# Nanobody mutations against a peptidase M15A domain: a walk through the variants

Our target was the Peptidase M15A C-terminal domain-containing protein: MKTKDSSVETKFHPLLTSLLFSFDAMYRKWGGEITITSGSEHTTRHGKTSLHYATPACAVDTRIWDVIVSKGSLAGTIIHAQEQYEALLVMRDLFCKREGIPSSWIDVILEKDHIHTEYQPKREGS

The starting nanobody, numbered sequentially along the chain: QVQLQESGGGLVQPGGSLRLSCAASGTISSRSTGGWYRQAPGKERELVASILLSRIPFYAESVEGRFTISRDNVKNTLYLQMNSLKPEDTAMYYCRDVRSKSWGQGTQVTVSS

Predicted starting complex, target first:
């Protein structure tokens, strides 16, 4: 996995880091890699209660540019943002099953120019 | 809206094979990720396999190498080939269409000697 440039900081909660490795493994099977476009760096782009500003950060934004599969029997397939998003939802579910946590603790959201992923444990009764 | 009908379940011995089918009808969301889920008594429903419109498949670790998901976008049908079946694969199997959020009624798979 990589960052879009040196402005991106990657001080993430360990569980979010593990999730990103699972996402990156999927992209690498396609012959690509996940690209982080926003992480723990302080900006004015997020609200003051954003999970990007948690310590360690509990949110990450990733690139949605088309991926061209370069490996295997599906080589040449173009994976657009919508399918990347749906794939990450599947990977989130598989990850949560493996970790023994509810899928509701991890939101994956398709936005205009990126996918936003956040980790937020829910309290009973909240 | 979209209606899903599973078929192909049954009783099979350990090591056996089954092929599940899921036919979609109604107003078709043929541009959606399809999936197979399963639920054993007293357990939560869990993802078994998913397949993107582009036919890229995903598998739960417990079934990888034994199950193969596929789709026929002309017939609007989703398939699950289940090989090397184990008693722990016993469950009600449900088809899902992600975009329409539709579920089928389920088909029972029982692996027993």
């Amino acid at each position: 996995m990589k960052t879009k440039d040196s402005s991106v900081e990657t001080k993430f909660h360990p569980l979010l880091t593990s999730l990103l490795f699972s996402f990156d493994a999927m992209y690498r099977k396609w012959g690509g890699e996940i690209t982080i476009t926003s992480g723990s760096e302080h900006t004015t782009r997020h609200g003051k209660t954003s999970l990007h500003y948690a310590t360690p950060a509990c949110a990450v934004d990733t690139r949605i540019w088309d991926v061209i599969v370069s490996k295997g029997s599906l080589a040449g397939t173009i994976i657009h943002a919508q399918e990347q998003y749906e794939a990450l939802l599947v990977m989130r579910d598989l990850f949560c099953k493996r970790e023994g946590i509810p899928s509701s603790w991890i939101d994956v959201i398709l936005e205009k120019d990126h996918i936003h992923t956040e980790y937020q444990p829910k309290r009973e009764g909240s | 809206q979209v209606q899903l009908q599973e078929s192909g379940g049954g009783l099979v011995q350990p090591g056996g094979s089954l092929r599940l089918s899921c036919a979609a009808s109604g107003t078709i969301s043929s541009r959606s990720t399809g999936g197979w889920y399963r639920q054993a008594p007293g357990k939560e429903r869990e993802l078994v396999a998913s397949i993107l419109l582009s036919r890229i498949p995903f598998y739960a670790e417990s079934v990888e190498g034994r199950f193969t998901i596929s789709r026929d976008n002309v017939k609007n049908t989703l398939y699950l080939q289940m090989n090397s079946l184990k008693p722990e694969d016993t469950a009600m199997y449900y088809c899902r269409d992600v975009r329409s959020k539709s579920w089928g009624q389920g088909t029972q798979v029982t692996v027993s000697s």

Everything here, structures and binding effects alike, was computed; nothing was measured.

## R55K and F58I

Predicted binding of the target by this binder after R55K and F58I improved, and both mutations joined the baseline. They sit in CDR2. F58 had rested against the target's M26, A87, V90 and M91; I58 kept all of these but M91. Position 55 only grazed the target's L74, before and after. Framework Y37 also gained a hydrogen bond to the target's D93. Isoleucine, smaller than phenylalanine, may fit this greasy patch better, though the two mutations were never separated.

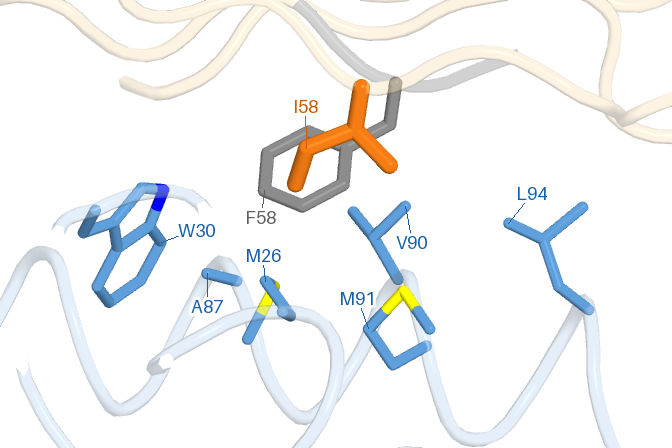
Close-up of F58I, with the old side chain in gray, the new one in orange, and target residues M26, W30, A87, V90, M91 and L94 in blue. Each close-up shows one of several predicted models, with close polar atoms joined by dashes; the text follows the consensus of the predictions, so the two can differ.

## V98R and R99K

Model output for V98R and R99K: roughly unaltered binding to the target, so the baseline stayed put. Both positions are in CDR3. V98 had skimmed the target's E86 and L89; R98 settled against L89. R99 had formed a salt bridge with E86 and touched Q82, but K99 held nothing steadily. Binder L52 picked up E86, while Y37 lost its bond to D93. The added positive charge at position 98, near acidic E86, may have helped offset the lost salt bridge.

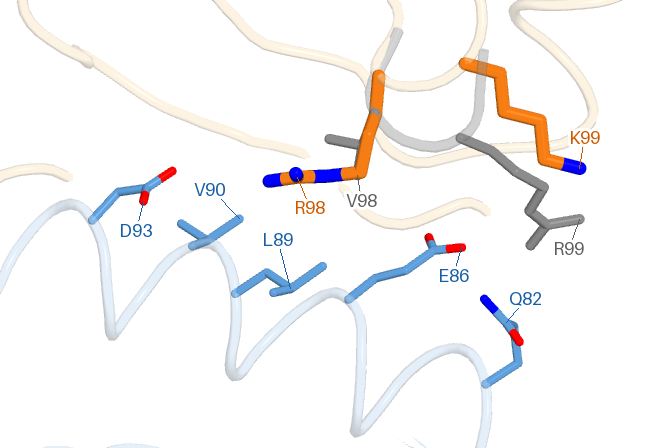
Close-up of V98R and R99K with target residues Q82, E86, L89, V90 and D93.

## I58V and R99N

Here was the computed call for I58V and R99N: binding was down, and neither mutation was kept. In CDR2, V58 still met the target's M26 and V90 but lost A87. In CDR3, N99 stayed on E86 through a hydrogen bond, without the salt bridge or the contact with Q82. Nearby, L47 gained D93, and I56 let go of W30 and I79. Valine is smaller than isoleucine and may have filled the greasy patch less well, but R99N could share the blame.

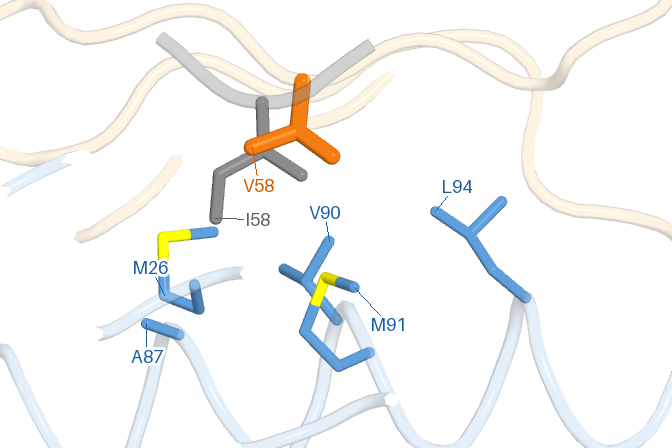
Close-up of I58V with target residues M26, A87, V90, M91 and L94.

## S50L and L53V

Predicted binding of the target by this binder after S50L and L53V remained comparable, and the baseline did not change. Both are CDR2 positions. L50 stayed against the target's V90, just as S50 had, and position 53 kept its backbone hydrogen bond to E83. Around them, the backbone of R45 gained a bond to K97, Y37 lost D93, L52 swapped A87 for W30 and I79, and I58 lost A87. Because the bond at position 53 comes from the backbone, the change of side chain there may have mattered little.

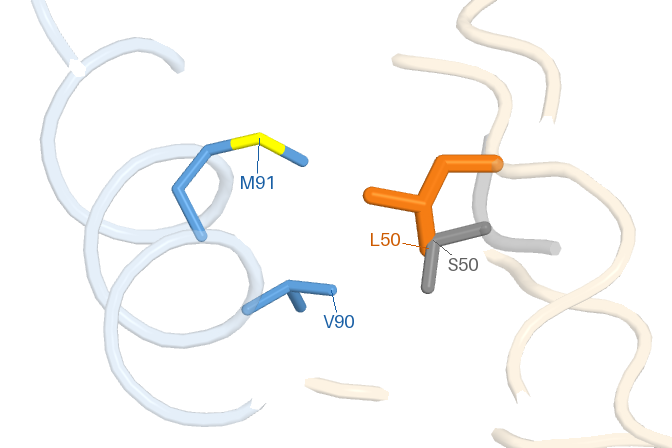
Close-up of S50L with target residues V90 and M91.

## S32R and I56H

Model output for S32R and I56H: impaired binding to the target. The baseline held. In CDR1, position 32 just brushed the target's E86, as serine and as arginine. In CDR2, I56 had sat among W30, L74 and I79, whereas H56 touched M26 and L74. In CDR3, V98 gained V90, and R99 gained packing against E86 but lost Q82. Histidine is more polar than isoleucine, so it was probably a poorer match for W30 and I79, although S32R was not tested separately.

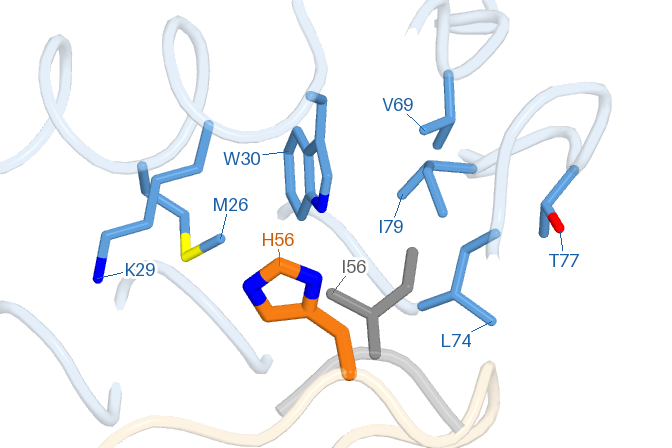
Close-up of I56H with target residues M26, K29, W30, V69, L74, T77 and I79.

## S50P and I58L

Here was the predicted call for S50P and I58L: binding was far down, and the baseline went on without them. Both lie in CDR2. P50 still rested on the target's V90. L58 kept M26 but traded A87 and V90 for W30. Y37 lost D93, yet there were gains too: E44 and the backbone of R45 both reached K97, and I56 reached V69. Leucine is as greasy as isoleucine but shaped differently, which may have spoiled the fit. The contacts don't explain so large a drop, or divide it between the two mutations.

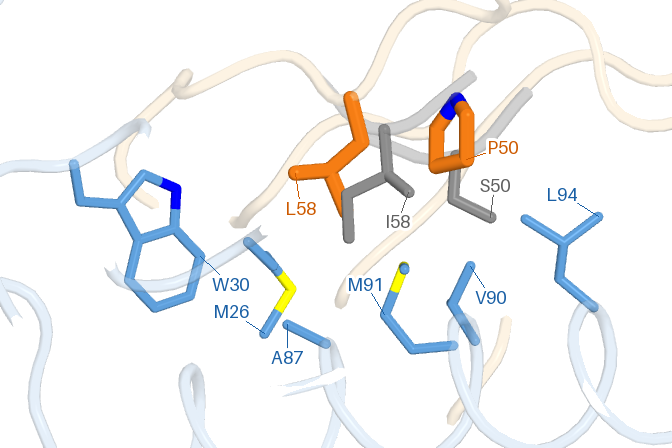
Close-up of I58L and S50P with target residues M26, W30, A87, V90, M91 and L94.

## S54N and R99S

Predicted binding of the target by this binder after S54N and R99S stayed about level, leaving the baseline as it was. In CDR2, S54 had bonded to the target's E83 through both backbone and side chain; N54 held nothing steadily. In CDR3, S99 replaced the salt bridge to E86 with a hydrogen bond and lost Q82. L52 lost E83, L53 lost its backbone bond to E83, and I56 lost W30. Meanwhile R31, in CDR1, formed a salt bridge with E83 and a hydrogen bond to the backbone of I78. That new charge pairing may have balanced the losses.

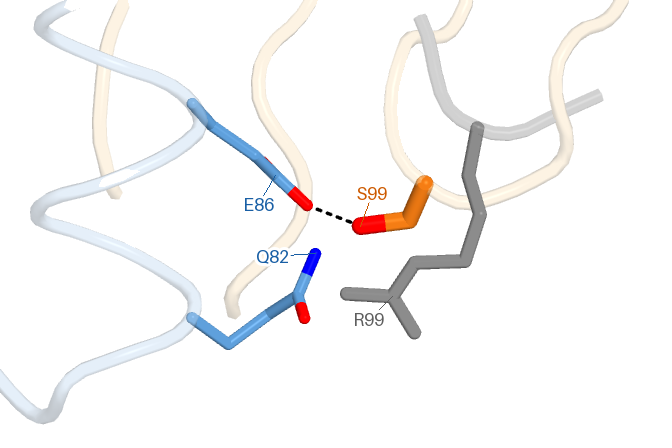
Close-up of R99S with target residues Q82 and E86.

## S54D and R99V

Model output for S54D and R99V: impaired binding to the target, so the baseline was unchanged. D54 lost both bonds to the target's E83. V99 leaned on E86 but could form no salt bridge. R31 again paired with E83 and bonded to the backbone of I78. L53 exchanged its backbone bond to E83 for packing, L52 lost A87, and I56 lost W30. A nonpolar valine facing acidic E86 is a plausible weak point, though S54D can't be cleared on this evidence.

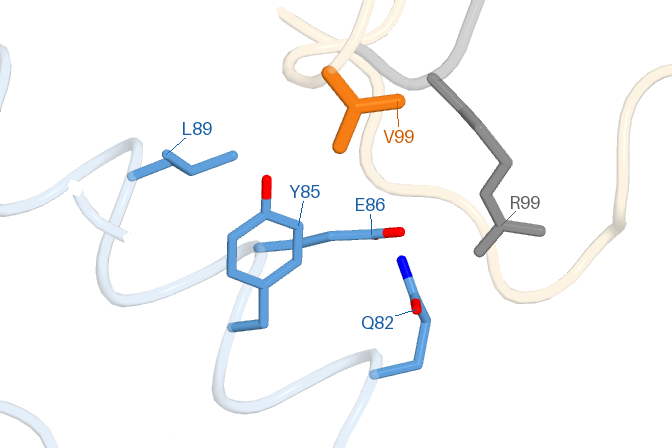
Close-up of R99V with target residues Q82, Y85, E86 and L89.

## Y59D and R99H

Here was the modelled call for Y59D and R99H: binding was down. The baseline carried on as before. Position 59, in CDR2, skimmed the target's L94 both as tyrosine and as aspartate. H99 merely brushed Q82 and E86, where R99 had held a salt bridge. Histidine carries less positive charge than arginine, so weaker pairing with E86 may have contributed. Still, lysine and serine at 99 had been tolerated in other company, so Y59D may matter as well.

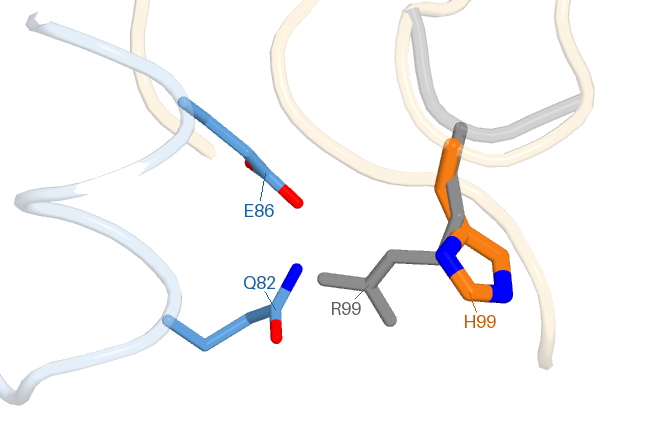
Close-up of R99H with target residues Q82 and E86.

## S50Y and S54V

Predicted binding of the target by this binder after S50Y and S54V deteriorated badly, and the baseline kept both serines. Y50 still touched the target's V90. V54 lost both bonds to E83. L52 lost A87, L53 lost its backbone bond to E83, and I56 lost I79. R31 did pair with E83 and reach the backbone of I78, but that was not enough. Tyrosine's bulk may have been hard to accommodate at position 50, although leucine had been tolerated there. The contacts leave the size of the drop unexplained.

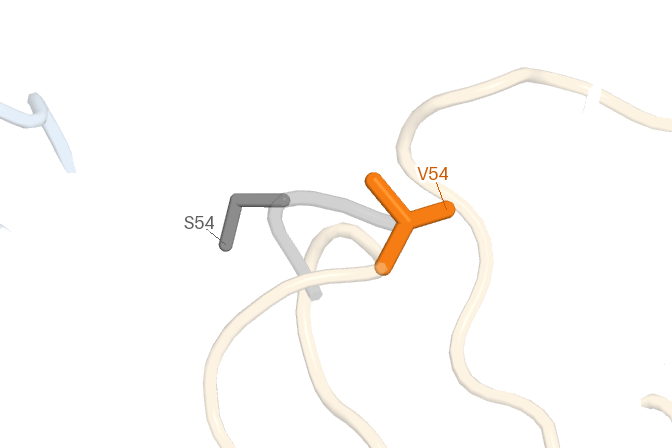
Close-up of S54V, with the old binder laid onto the new pose and no target residue close enough to be drawn.

## L53I and S54D

Model output for L53I and S54D: about the same binding to the target, and no change to the baseline. I53 packed against the target's E83 in place of the backbone bond, and D54 again lost both of its bonds there. L52 let go of E83, and I56 let go of W30 and I79. R31 stepped in with its salt bridge to E83 and its bond to the backbone of I78, which may have compensated. S54D was evidently tolerable in this company, which casts more suspicion on R99V in the earlier pair.

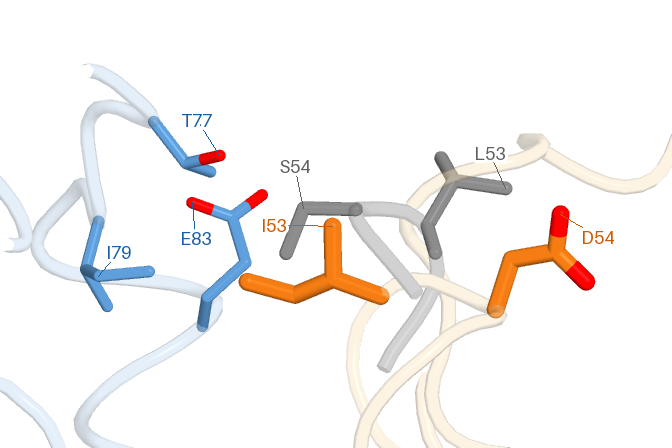
Close-up of L53I and S54D with target residues T77, I79 and E83.

## L52F and L53Y

Here was the computed call for L52F and L53Y: binding was essentially flat, and the baseline stood. The whole pose shifted, so this was no clean swap of side chains. In CDR2, F52 met the target's M26, A87 and V90, where L52 had met E83 and A87. Y53 moved from E83 to T77. S54 lost its bonds to E83, I56 lost L74, and R31 took up E83 and the backbone of I78. Phenylalanine is nonpolar and suits M26 and V90, which may have helped cover the losses.

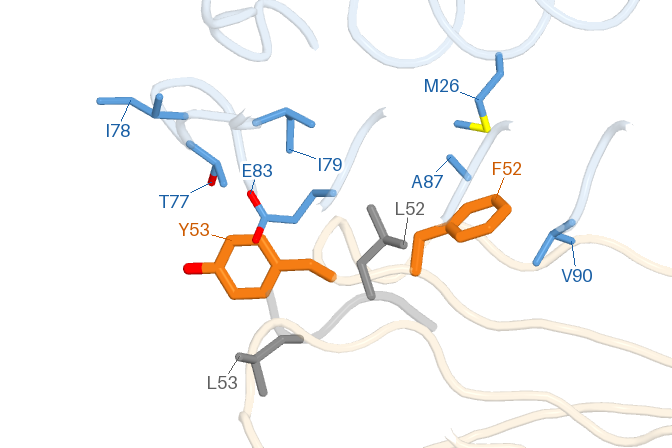
Close-up of L52F and L53Y with target residues M26, T77, I78, I79, E83, A87 and V90.

## S54G and I58D

Predicted binding of the target by this binder after S54G and I58D remained comparable, so the baseline kept S54 and I58. G54 lost both bonds to the target's E83. D58 abandoned M26, A87 and V90 altogether and formed a salt bridge with K29. R31 paired with E83 once more, while L52 lost A87, L53 lost its backbone bond and I56 lost I79. The opposite charges of D58 and K29 may have paid for the greasy contacts given up.

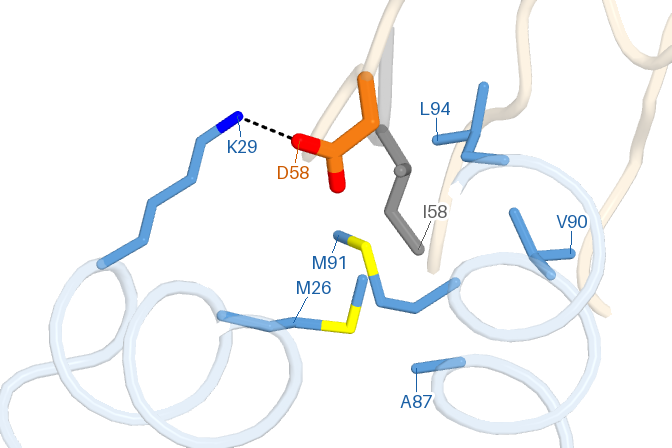
Close-up of I58D with target residues M26, K29, A87, V90, M91 and L94.

## S32K and R99K

Model output for S32K and R99K: little or no change in binding to the target, and the baseline remained. Neither new lysine held a steady contact. S32 had only skimmed the target's E86, but R99 gave up its salt bridge there and its contact with Q82. T33 lost its backbone bond to E86, and Y37 lost D93. Nothing was gained in exchange, so the contacts don't explain the level result. Positive charge near an acidic surface may still have helped.

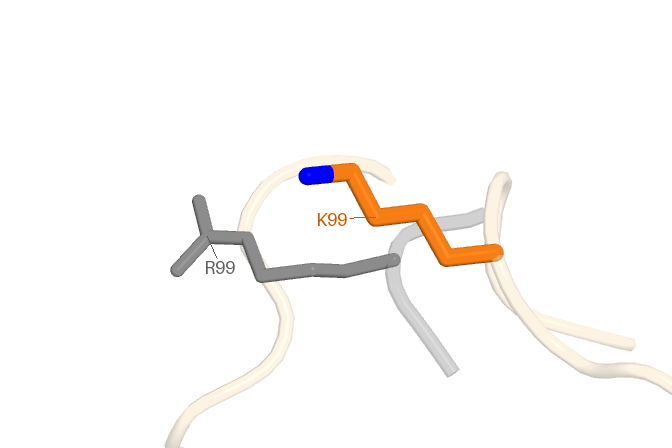
Close-up of R99K, with the old binder laid onto the new pose and no target residue close enough to be drawn.

## S50Q and I56F

Here was the predicted call for S50Q and I56F: binding was down, and the baseline stayed with serine and isoleucine. Q50 kept the target's V90. F56 kept W30, L74 and I79 and added V69 and T77. R31 gained E83 and the backbone of I78. Against that, Y37 lost D93, L53 lost its backbone bond to E83, and L52 swapped A87 for W30. Phenylalanine's extra bulk may have cost more than its contacts returned, but the contacts alone don't settle it.

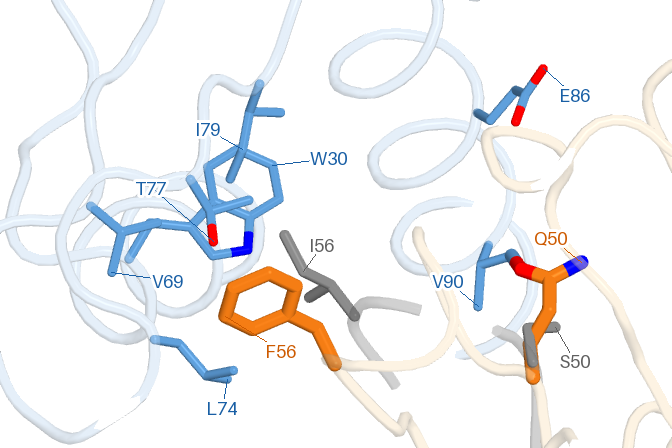
Close-up of I56F and S50Q with target residues W30, V69, L74, T77, I79, E86 and V90.

## L52I and V98F

Predicted binding of the target by this binder after L52I and V98F improved, and both mutations entered the baseline. In CDR2, I52 kept the target's A87 and exchanged E83 for M26. In CDR3, V98 had barely reached E86 and L89; F98 lay firmly against both, and V90 too. L53 and S54 lost their bonds to E83, while R31 gained its salt bridge there. R31 had done that before without any predicted gain, so it can't be the whole story. The larger, nonpolar F98 may have covered L89 and V90 better.

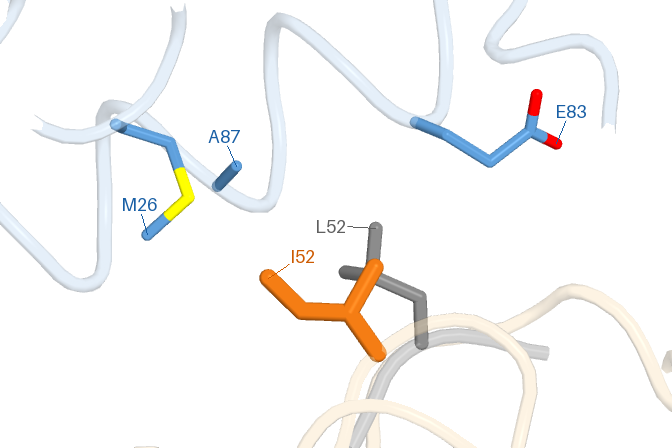
Close-up of L52I with target residues M26, E83 and A87.

## S32K and R99L

Model output for S32K and R99L: severely impaired binding to the target, and the new baseline was retained. There, R99 had bridged both E83 and E86 on the target; L99 held nothing. R31 lost its packing on E83 and its bond to the backbone of I78, and T33 lost its backbone bond to E86. Small gains by I52 and I58 didn't compensate. Leucine can't pair with acidic residues, a likely reason. S32K had been tolerated beside R99K, which points towards R99L, though on a different baseline.

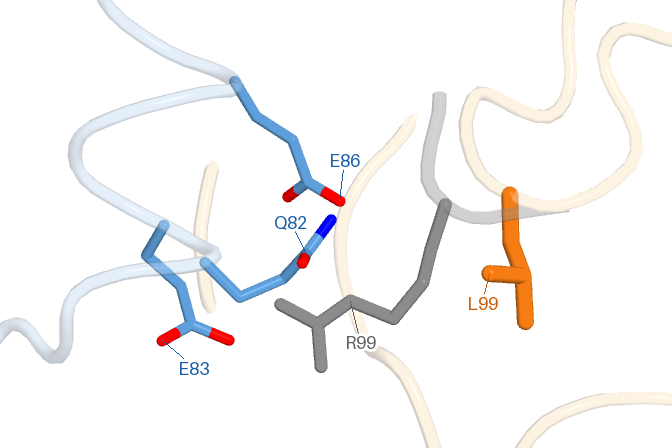
Close-up of R99L with target residues Q82, E83 and E86.

## R31Q and I58F

Here was the modelled call for R31Q and I58F: binding was down, with the baseline unchanged. Q31 only grazed the target's E83 and E86, where R31 had held a salt bridge to E83 and a bond to the backbone of I78. F58 kept M26 but traded V90 for K29 and M91. Glutamine has no charge to pair with E83, which may explain part of the loss. The return to phenylalanine at 58 may explain some too.

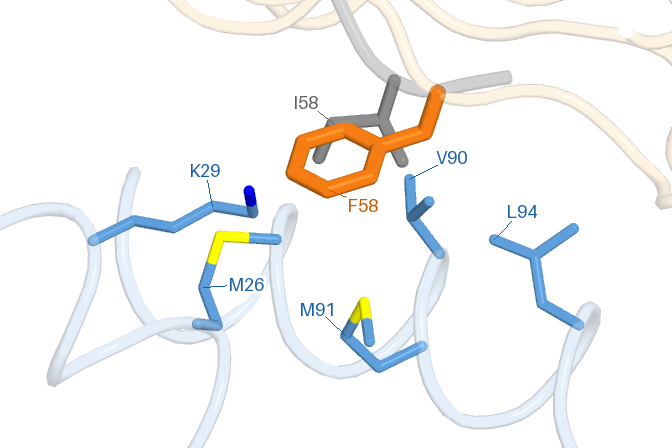
Close-up of I58F with target residues M26, K29, V90, M91 and L94.

## P57G and R99Q

Predicted binding of the target by this binder after P57G and R99Q held about level, and the baseline kept P57 and R99. P57, in CDR2, had only brushed the target's K29, and G57 lost even that. Q99 skimmed Q82 and E86 without either salt bridge, while L53 gained L74. Glutamine is uncharged but polar, so it may sit more comfortably beside acidic residues than leucine did.

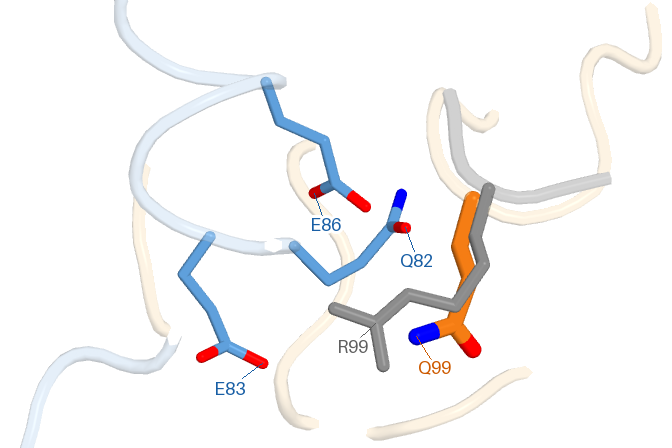
Close-up of R99Q with target residues Q82, E83 and E86.

## The design that came through

The best design overall carried R55K, F58I, L52I and V98F: QVQLQESGGGLVQPGGSLRLSCAASGTISSRSTGGWYRQAPGKERELVASIILSKIPIYAESVEGRFTISRDNVKNTLYLQMNSLKPEDTAMYYCRDFRSKSWGQGTQVTVSS

It was predicted to bind far better than the starting nanobody, in a confidently modelled pose.

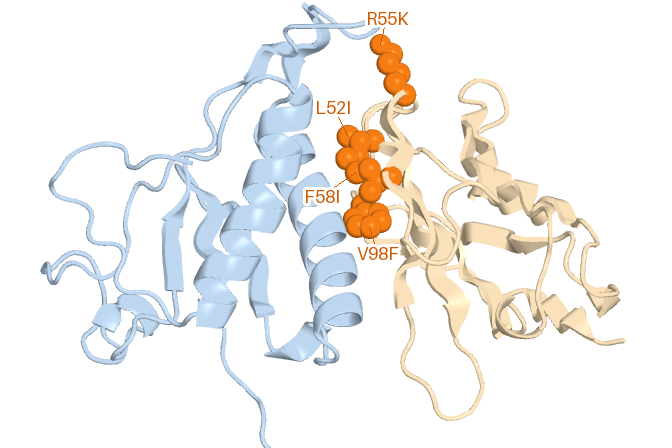
The whole final complex, with the target in pale blue, the binder in pale orange, and the side chains that differ from the start as orange spheres.

## What this target wants from a binder

The predictions favored greasy side chains against the target's M26, A87, L89 and V90. Isoleucine at 52 and 58 and phenylalanine at 98 did that job in the best design. Position 58 was particular: valine, leucine and phenylalanine all came in pairs that lost ground, while aspartate held level, perhaps through K29. At 56, isoleucine was favored over histidine or phenylalanine.

The second theme was positive charge facing E83 and E86. R31 and R99 supplied it, with T33 adding hydrogen bonds to E86. At 99, lysine, serine and glutamine were tolerated, asparagine and histidine came with losses, and nonpolar valine and leucine are best avoided. On the framework, E46 paired with K97, Y37 bonded to D93, and L47 packed beside them; none of these was mutated, so their worth is untested.

Position 53 was forgiving, and 54 accepted several replacements when R31 could reach E83. Position 50 tolerated leucine, but proline, tyrosine and glutamine all appeared in losing pairs, so a small serine looks the safer choice. Since every variant carried paired mutations, each of these lessons is a lead rather than a proof.